The starting design was a nanobody that sat with its CDR2 and CDR3 loops against a largely helical surface of an XRE family transcriptional regulator from Haemophilus parahaemolyticus. All structures and effects described here came from a structural model, so they are plausible predictions that no experiment has checked.

Target sequence: MDNLKPNAKEFYNPSPEYISGLIAIIQNKTGFSLAKIDYMLGLSRGTLRNYMRDPQTDERYRPHPYTVQFTLEELIKNLQAEKSE

Starting nanobody: QVQLVESGGGSVQAGGSLRLSCAASGQPLSEMITGWFRQAPGKEREGVAALFSEIGITYYADSVKGRFTVSLDNAKNTVYLQMNSLKPEDTALYYCAATTYVTSGVFSLGIYDYWGQGTQVTVSA

Co-folded model of the target and the binder:
Amino acid sequence: MDNLKPNAKEFYNPSPEYISGLIAIIQNKTGFSLAKIDYMLGLSRGTLRNYMRDPQTDERYRPHPYTVQFTLEELIKNLQAEKSE
Amino acid sequence: QVQLVESGGGSVQAGGSLRLSCAASGQPLSEMITGWFRQAPGKEREGVAALFSEIGITYYADSVKGRFTVSLDNAKNTVYLQMNSLKPEDTALYYCAATTYVTSGVFSLGIYDYWGQGTQVTVSA
Repeated sequence: MDNLKPNAKEFYNPSPEYISGLIAIIQNKTGFSLAKIDYMLGLSRGTLRNYMRDPQTDERYRPHPYTVQFTLEELIKNLQAEKSE
Repeated sequence: QVQLVESGGGSVQAGGSLRLSCAASGQPLSEMITGWFRQAPGKEREGVAALFSEIGITYYADSVKGRFTVSLDNAKNTVYLQMNSLKPEDTALYYCAATTYVTSGVFSLGIYDYWGQGTQVTVSA
């Protein structure tokens, strides 16, 4: 690959739609609760939920940092590799 | 090994429509990101549209938004690019590409592991 990751400048997507999709992939593959995923990432309970809220209507919304996005992307990659074994 | 074969290119008058197909073998496109790229003579290859199938998010270059639509037919393992309201500046060799990489940087050429050989689209004034 020509582009090294992680690279926030090139790859960060702050969209709640995008991070919600990543979380859904993980939940579908694992059956994990949102709280379990928070715990695995070392996040306070409820952190991932706030990233997925509607930014127009929910004051609790916070955009996710790139580090969380990248970690979820890498977790999906690991889950893909485990299934191939 | 994923093999991609494009089809559906041709010549059309401005304002017309074409549907390109990208048929895949070896791995389901439903588990991949599929991108459409184009290269006009004397220009660099550029991203046109992409589909992150597992999330269901589509991406479009600003120059084609509202005119082009990307979609997947799982049963045929085929991705389509519906091109409406074609303009002469859409004339190019169109390629499909695919990757299992998890990213929203879908127009970066370097993420794609598999490429088709291209299909020509020519739009006359």

Residues are numbered sequentially along each chain, not by an antibody scheme. In CDR2, Phe52, Ile55 and Ile57 covered a mostly nonpolar patch formed by target Glu17, Tyr18, Gly21, Leu22 and Ile25, while binder Glu54 touched target Ile25 and made a salt bridge to Lys29. In CDR3, Tyr101 lay against target Lys5, Val102 against target Glu73 and Ile76, and Ser104 against target Asn13 and Tyr18. Binder Ser108 hydrogen-bonded to target Asn3. Each trial changed the baseline, meaning the best nanobody so far, and was compared with it.

Trial 1 was Phe52His + Ile57Val. Phe52 had rested on target Tyr18 and Ile25, and Ile57 on target Glu17 and Tyr18. The modelled interface deteriorated sharply, and no reliable pose emerged. A more polar ring and a shorter side chain probably covered Tyr18 less well, though their effects could not be separated.

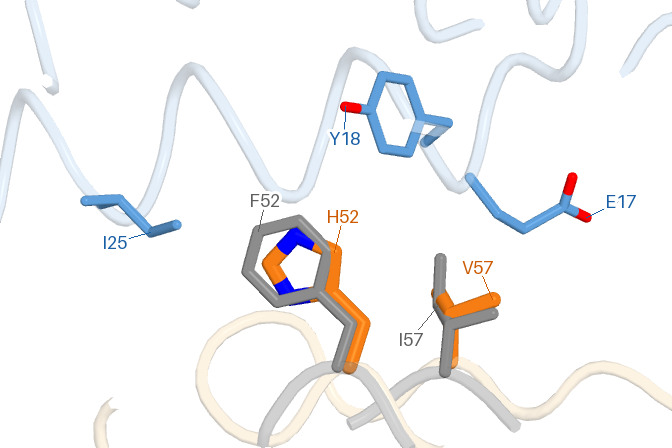
Phe52His + Ile57Val near target Glu17, Tyr18 and Ile25, with old side chains gray, new ones orange and target residues blue. Only one of the repeated predictions is pictured each time, with dashes for its possible hydrogen bonds; the text counts only contacts that most of the models share.

Trial 2, Tyr101Trp, enlarged the ring that lay against target Lys5. Predicted binding was essentially unchanged, and the baseline stayed. Tryptophan met the same lysine, so its extra surface apparently found nothing useful to cover.

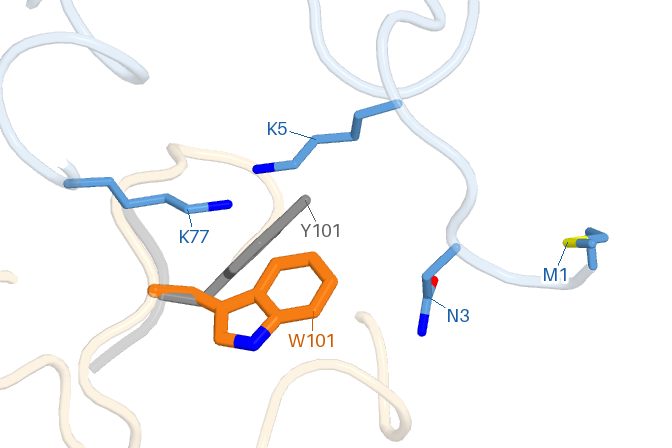
Tyr101Trp with target Asn3, Lys5 and Lys77.

Trial 3, Val102Leu, altered the residue touching target Glu73 and Ile76. It was predicted to diminish binding greatly. The nanobody could no longer be placed with confidence; perhaps leucine, which branches farther from the backbone, had an unsuitable shape for this helix surface.

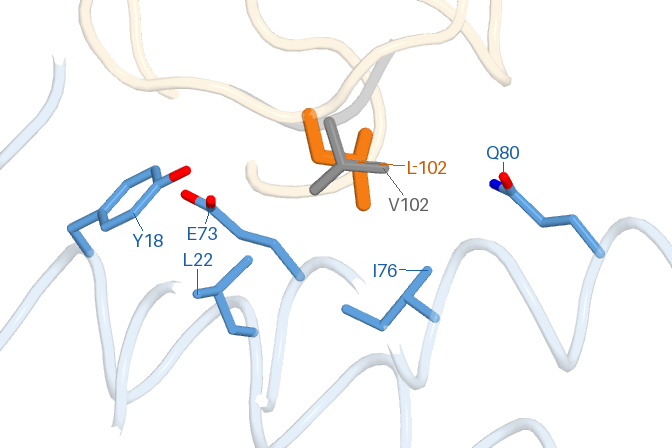
Val102Leu beside target Leu22, Glu73 and Ile76.

Trial 4 put Val102Ile at the same contact with target Glu73 and Ile76. The modelled interface held level, and valine remained. Isoleucine kept both partners, and binder Tyr101 gained a hydrogen bond to target Lys5. Since isoleucine matches leucine in size but branches like valine, shape seemed to matter here.

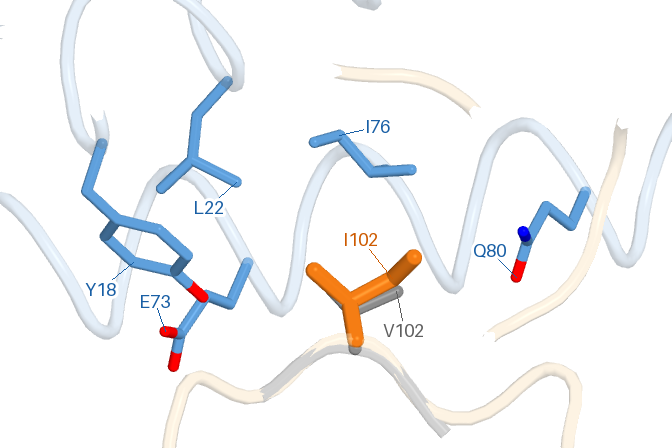
Val102Ile beside target Leu22, Glu73 and Ile76.

Trial 5 combined Val102Pro + Ser108Ile, replacing the valine on target Glu73 and Ile76 and the serine bonded to target Asn3. The modelled interface improved, and both changes entered the baseline. Pro102 kept valine's partners, Ile108 settled against target Phe11, and binder Thr100 gained a backbone hydrogen bond to target Gln80. Proline may have stiffened the loop while isoleucine traded a polar contact for a hydrophobic one, but neither could be credited alone.

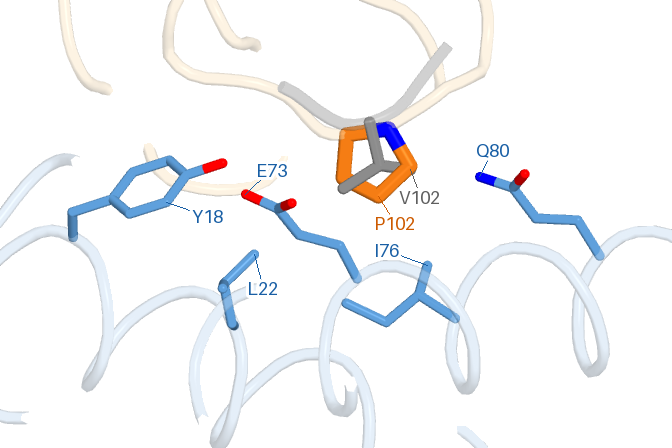
Val102Pro with target Glu73, Ile76 and Gln80.

Trial 6 was Tyr101Val. In the new baseline, the tyrosine lay against target Lys5 and Lys77 and hydrogen-bonded to Glu74. The change was predicted to boost binding and was carried forward. Valine only grazed the two lysines, but binder Pro102 now reached target Lys77. Removing the ring may have let the loop seat better, although the contacts did not fully explain the gain.

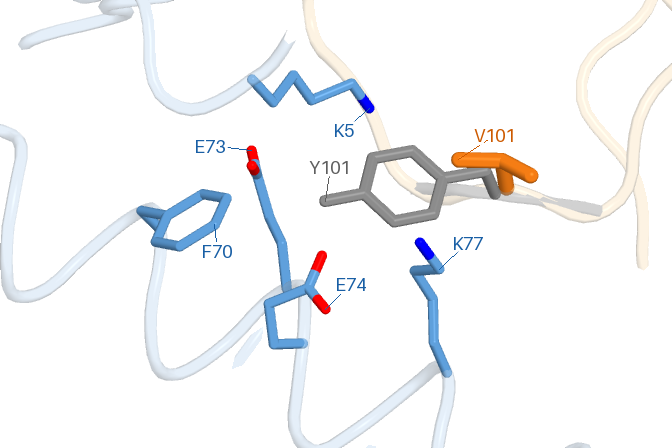
Tyr101Val among target Lys5, Glu74 and Lys77.

Trial 7, Pro102Tyr, replaced the proline resting on target Glu73, Ile76 and Lys77. A large deterioration of the modelled interface followed. Tyrosine touched target Ile25, Ile76 and Gln80 and hydrogen-bonded to that glutamine, while binder Thr100 lost its backbone bond there. The bulky ring probably displaced the loop, at a cost its new contacts could not repay.

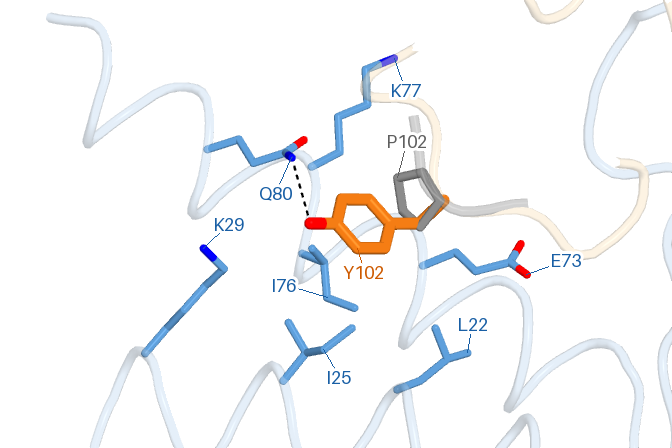
Pro102Tyr with target Ile25, Glu73, Ile76, Lys77 and Gln80.

Trial 8 paired Pro102Asp + Gly105Asn. The proline had sat on target Glu73, Ile76 and Lys77, and the glycine had brushed target Glu10 and Phe11. Predicted binding fell steeply, with no dependable pose. A carboxylate beside Glu73 could have been repelled, and asparagine could have crowded the loop; either might have been responsible.

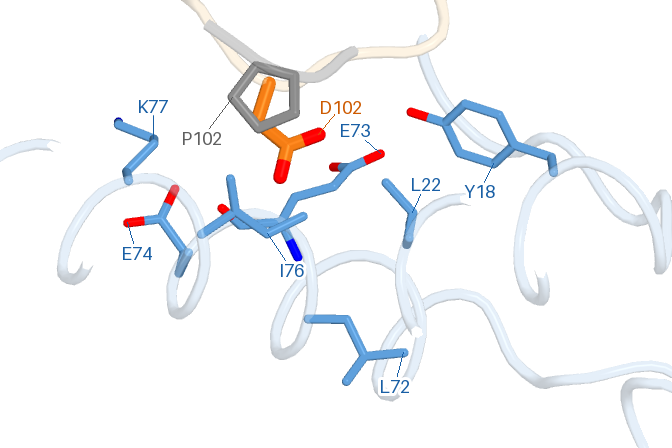
Pro102Asp, laid onto the earlier design's pose, near target Glu73, Ile76 and Lys77.

Trial 9 was Thr100Leu + Ser104Val. Thr100 had a backbone bond to target Gln80, while Ser104 touched target Asn13 and Tyr18, with a hydrogen bond to the first and a backbone bond to the second. The modelled interface deteriorated severely. Leu100 kept its bond, but Val104 lay against target Phe11, Asn13 and Tyr18 with neither of serine's. Binder Thr103 also lost its backbone bond to target Tyr18, and binder Pro102 left target Lys77. New contacts with target Lys5 and Asn3 did not compensate. The broken polar network was the likeliest cause, though neither change was tried alone.

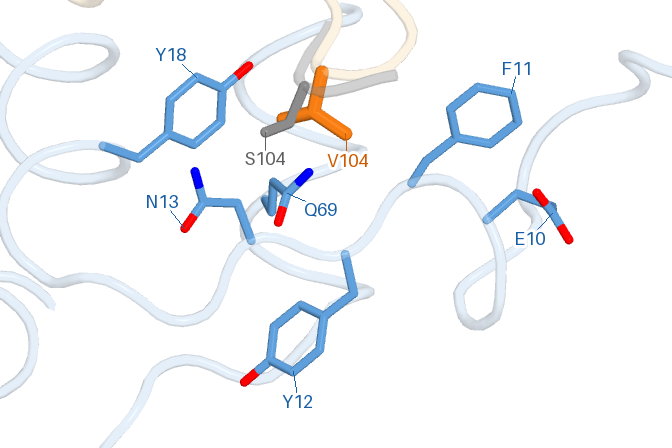
Ser104Val among target Phe11, Asn13 and Tyr18.

Trial 10, Phe52Ser, put a small polar residue in place of the ring on target Tyr18 and Ile25. This was predicted to diminish binding. Serine made no lasting contact with the target, presumably leaving part of the nonpolar patch uncovered.

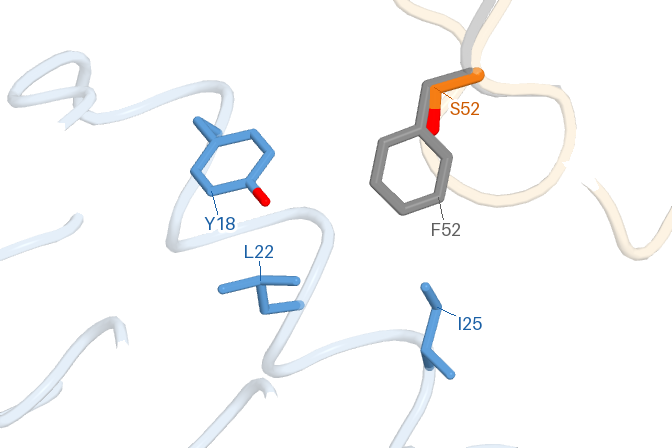
Phe52Ser facing target Tyr18, Leu22 and Ile25.

Trial 11, Ile108Met, changed the side chain on target Phe11. The modelled interface was about as good as before, so isoleucine stayed. Methionine kept that contact and also reached target Asp2 and Asn3, but touching these polar residues near the chain's end seemed to add little.

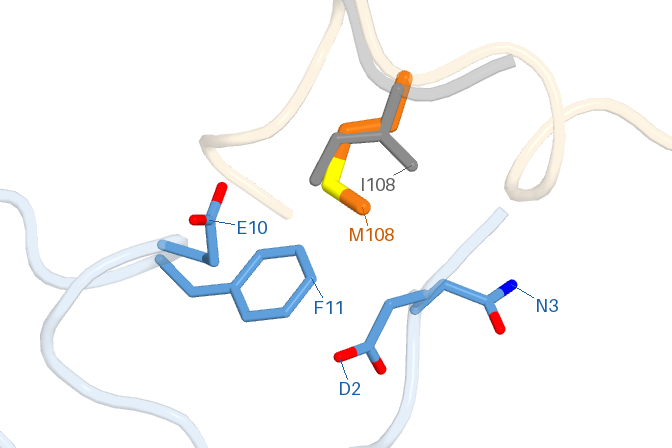
Ile108Met with target Asp2, Asn3 and Phe11.

Trial 12 joined Val101Met + Ile108Val. Val101 had skimmed target Lys5 and Lys77, and Ile108 had leaned on target Phe11. Predicted binding hardly moved, and neither change was kept. Met101 only brushed target Asn3 and Lys5, while Val108 touched target Asn3 and Phe11. Both positions looked tolerant, unless opposing effects had cancelled.

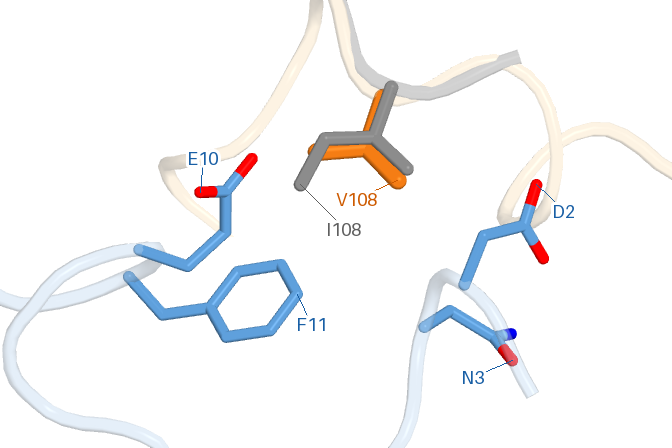
Ile108Val near target Asn3, Glu10 and Phe11.

Trial 13, Ile55Asn, concerned the residue nestled among target Tyr18, Gly21, Leu22 and Ile25. The loss in predicted binding was large, and the pose became uncertain. Having no side chain, Gly21 probably left a hollow in the helix, with nonpolar walls that suited isoleucine far better than an amide needing hydrogen-bond partners.

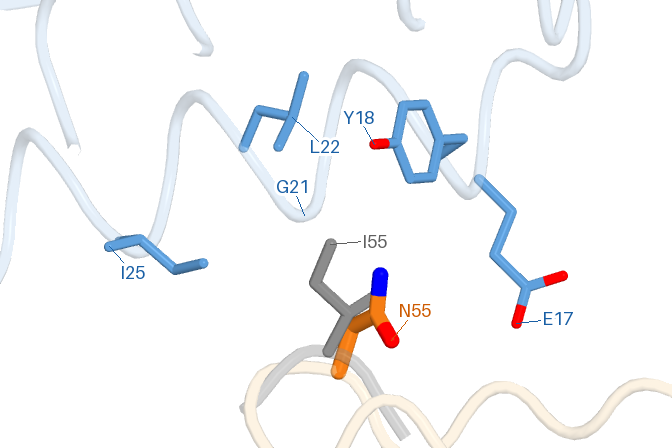
Ile55Asn, laid onto the earlier design's pose, with target Tyr18, Gly21, Leu22 and Ile25.

Trial 14, Phe52Leu, exchanged the ring on target Tyr18 and Ile25 for an aliphatic side chain. The modelled interface deteriorated greatly. Leucine held Tyr18 but missed Ile25, and binder Pro102 lost target Lys77, although binder Tyr59 gained a hydrogen bond to target Asn13. Hydrophobicity alone seemed insufficient without the ring's reach. Why leucine fared worse than serine was unclear, though the distant differences suggested a shifted pose.

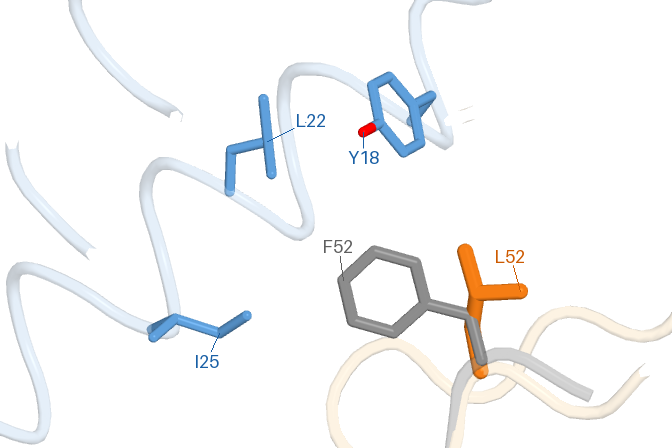
Phe52Leu facing target Tyr18, Leu22 and Ile25.

Trial 15, Gly110Lys, added a long, charged side chain where glycine had only skirted target Asn3. Predicted binding declined. Lysine made fuller contact with Asn3, so the contacts did not explain the result; the loop may have depended on glycine's backbone freedom.

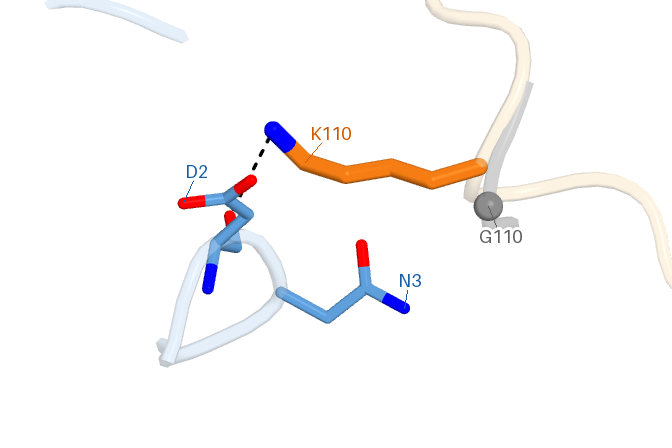
Gly110Lys beside target Asp2 and Asn3.

Trial 16, Ile108Lys, brought a positive charge to the contact with target Phe11. The modelled interface neither improved nor deteriorated appreciably, and the baseline stood. Lysine still lay on Phe11 and formed a salt bridge with target Glu10. That pairing may have only repaid the cost of drawing the charges away from water.

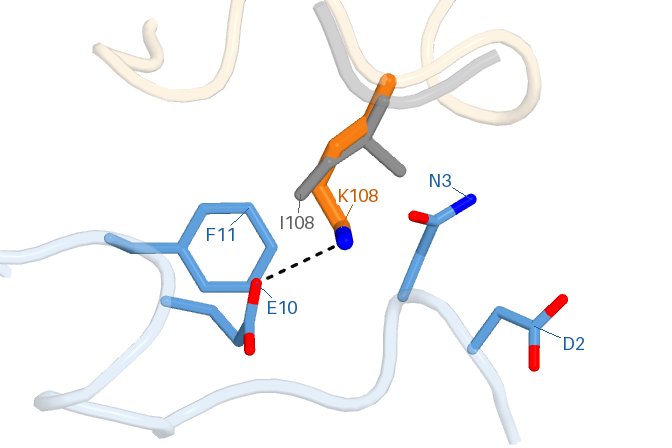
Ile108Lys with target Glu10 and Phe11.

Trial 17, Ile108Tyr, placed an aromatic ring where isoleucine had met target Phe11. Binding was predicted to stay much the same, and isoleucine was retained. Tyrosine touched target Asn3 instead, suggesting that the Phe11 contact was replaceable.

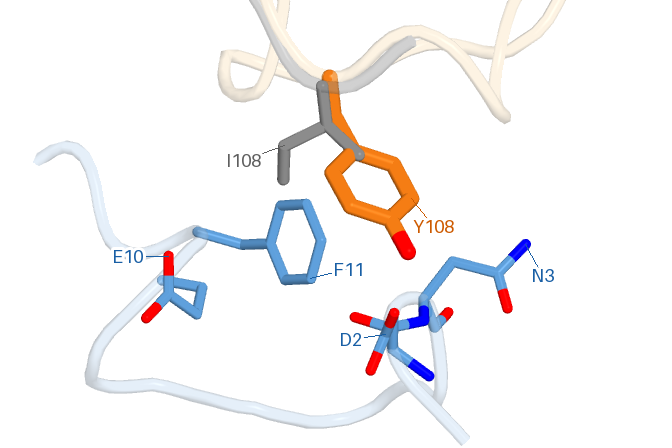
Ile108Tyr near target Asn3 and Phe11.

Trial 18, Thr100Trp, enlarged the residue that had a backbone hydrogen bond to target Gln80. The modelled interface deteriorated. The bond survived and tryptophan gained no partner, leaving the contacts uninformative; its bulk may have been awkward for the loop.

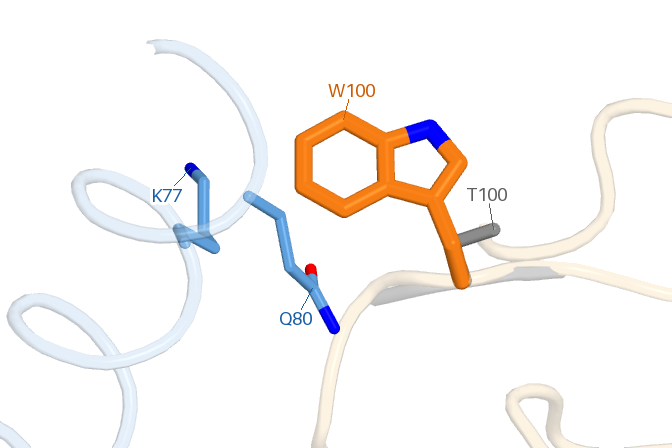
Thr100Trp beside target Lys77 and Gln80.

Trial 19, Pro102Gly, removed the ring lying on target Glu73, Ile76 and Lys77. It was predicted to diminish binding drastically, and no trustworthy pose was found. Glycine probably gave up both the nonpolar contact and the backbone restraint that proline, valine or isoleucine could provide.

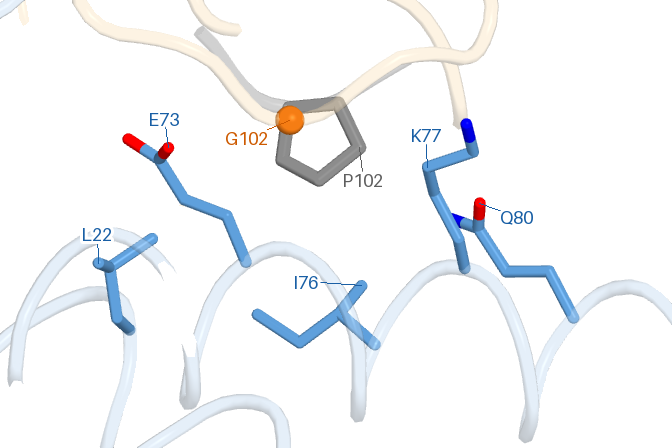
Pro102Gly with target Glu73, Ile76 and Lys77.

The best design overall was the baseline set in trial 6, carrying Tyr101Val + Val102Pro + Ser108Ile. Its modelled interface was greatly improved over the start and was predicted with confidence.

Final nanobody: QVQLVESGGGSVQAGGSLRLSCAASGQPLSEMITGWFRQAPGKEREGVAALFSEIGITYYADSVKGRFTVSLDNAKNTVYLQMNSLKPEDTALYYCAATTVPTSGVFILGIYDYWGQGTQVTVSA

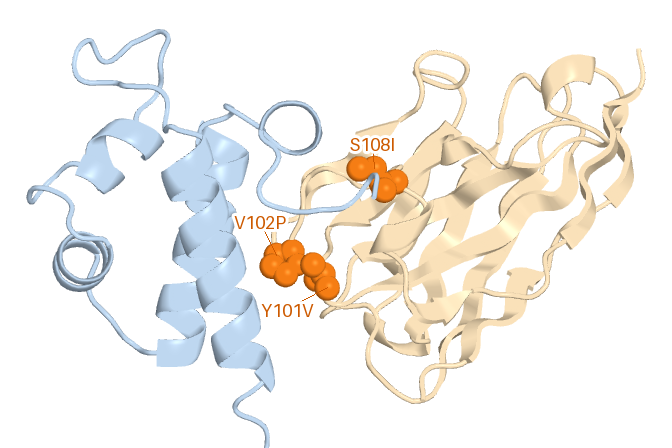
The whole final complex, with the target pale blue, the binder pale orange and the side chains that differ from the start as orange spheres.

The predictions favored a binder that covered the target helix from Glu17 to Ile25 with closely fitting nonpolar side chains: an aromatic Phe52 and an aliphatic Ile55, with Ile57 alongside. Against target Glu73, Ile76 and Lys77, they favored a compact, nonpolar, conformationally restricted residue at binder position 102, proline in the best design. A polar network completed the interface, with binder Ser104 bonding to target Asn13, and backbone bonds linking binder Thr103 and Ser104 to target Tyr18 and binder Thr100 to target Gln80.

At the binder's edges, valine was preferred to tyrosine at 101, while 108 accepted aliphatic, aromatic and charged residues about equally. The predictions argued against losing the ring at 52, a polar residue at 55, leucine, tyrosine or glycine at 102, tryptophan at 100 and lysine at 110. Aspartate at 102 and valine at 104 were also suspect, though seen only in paired changes. On this target, added contacts did little for predicted binding, and a close fit at the central positions counted for much more.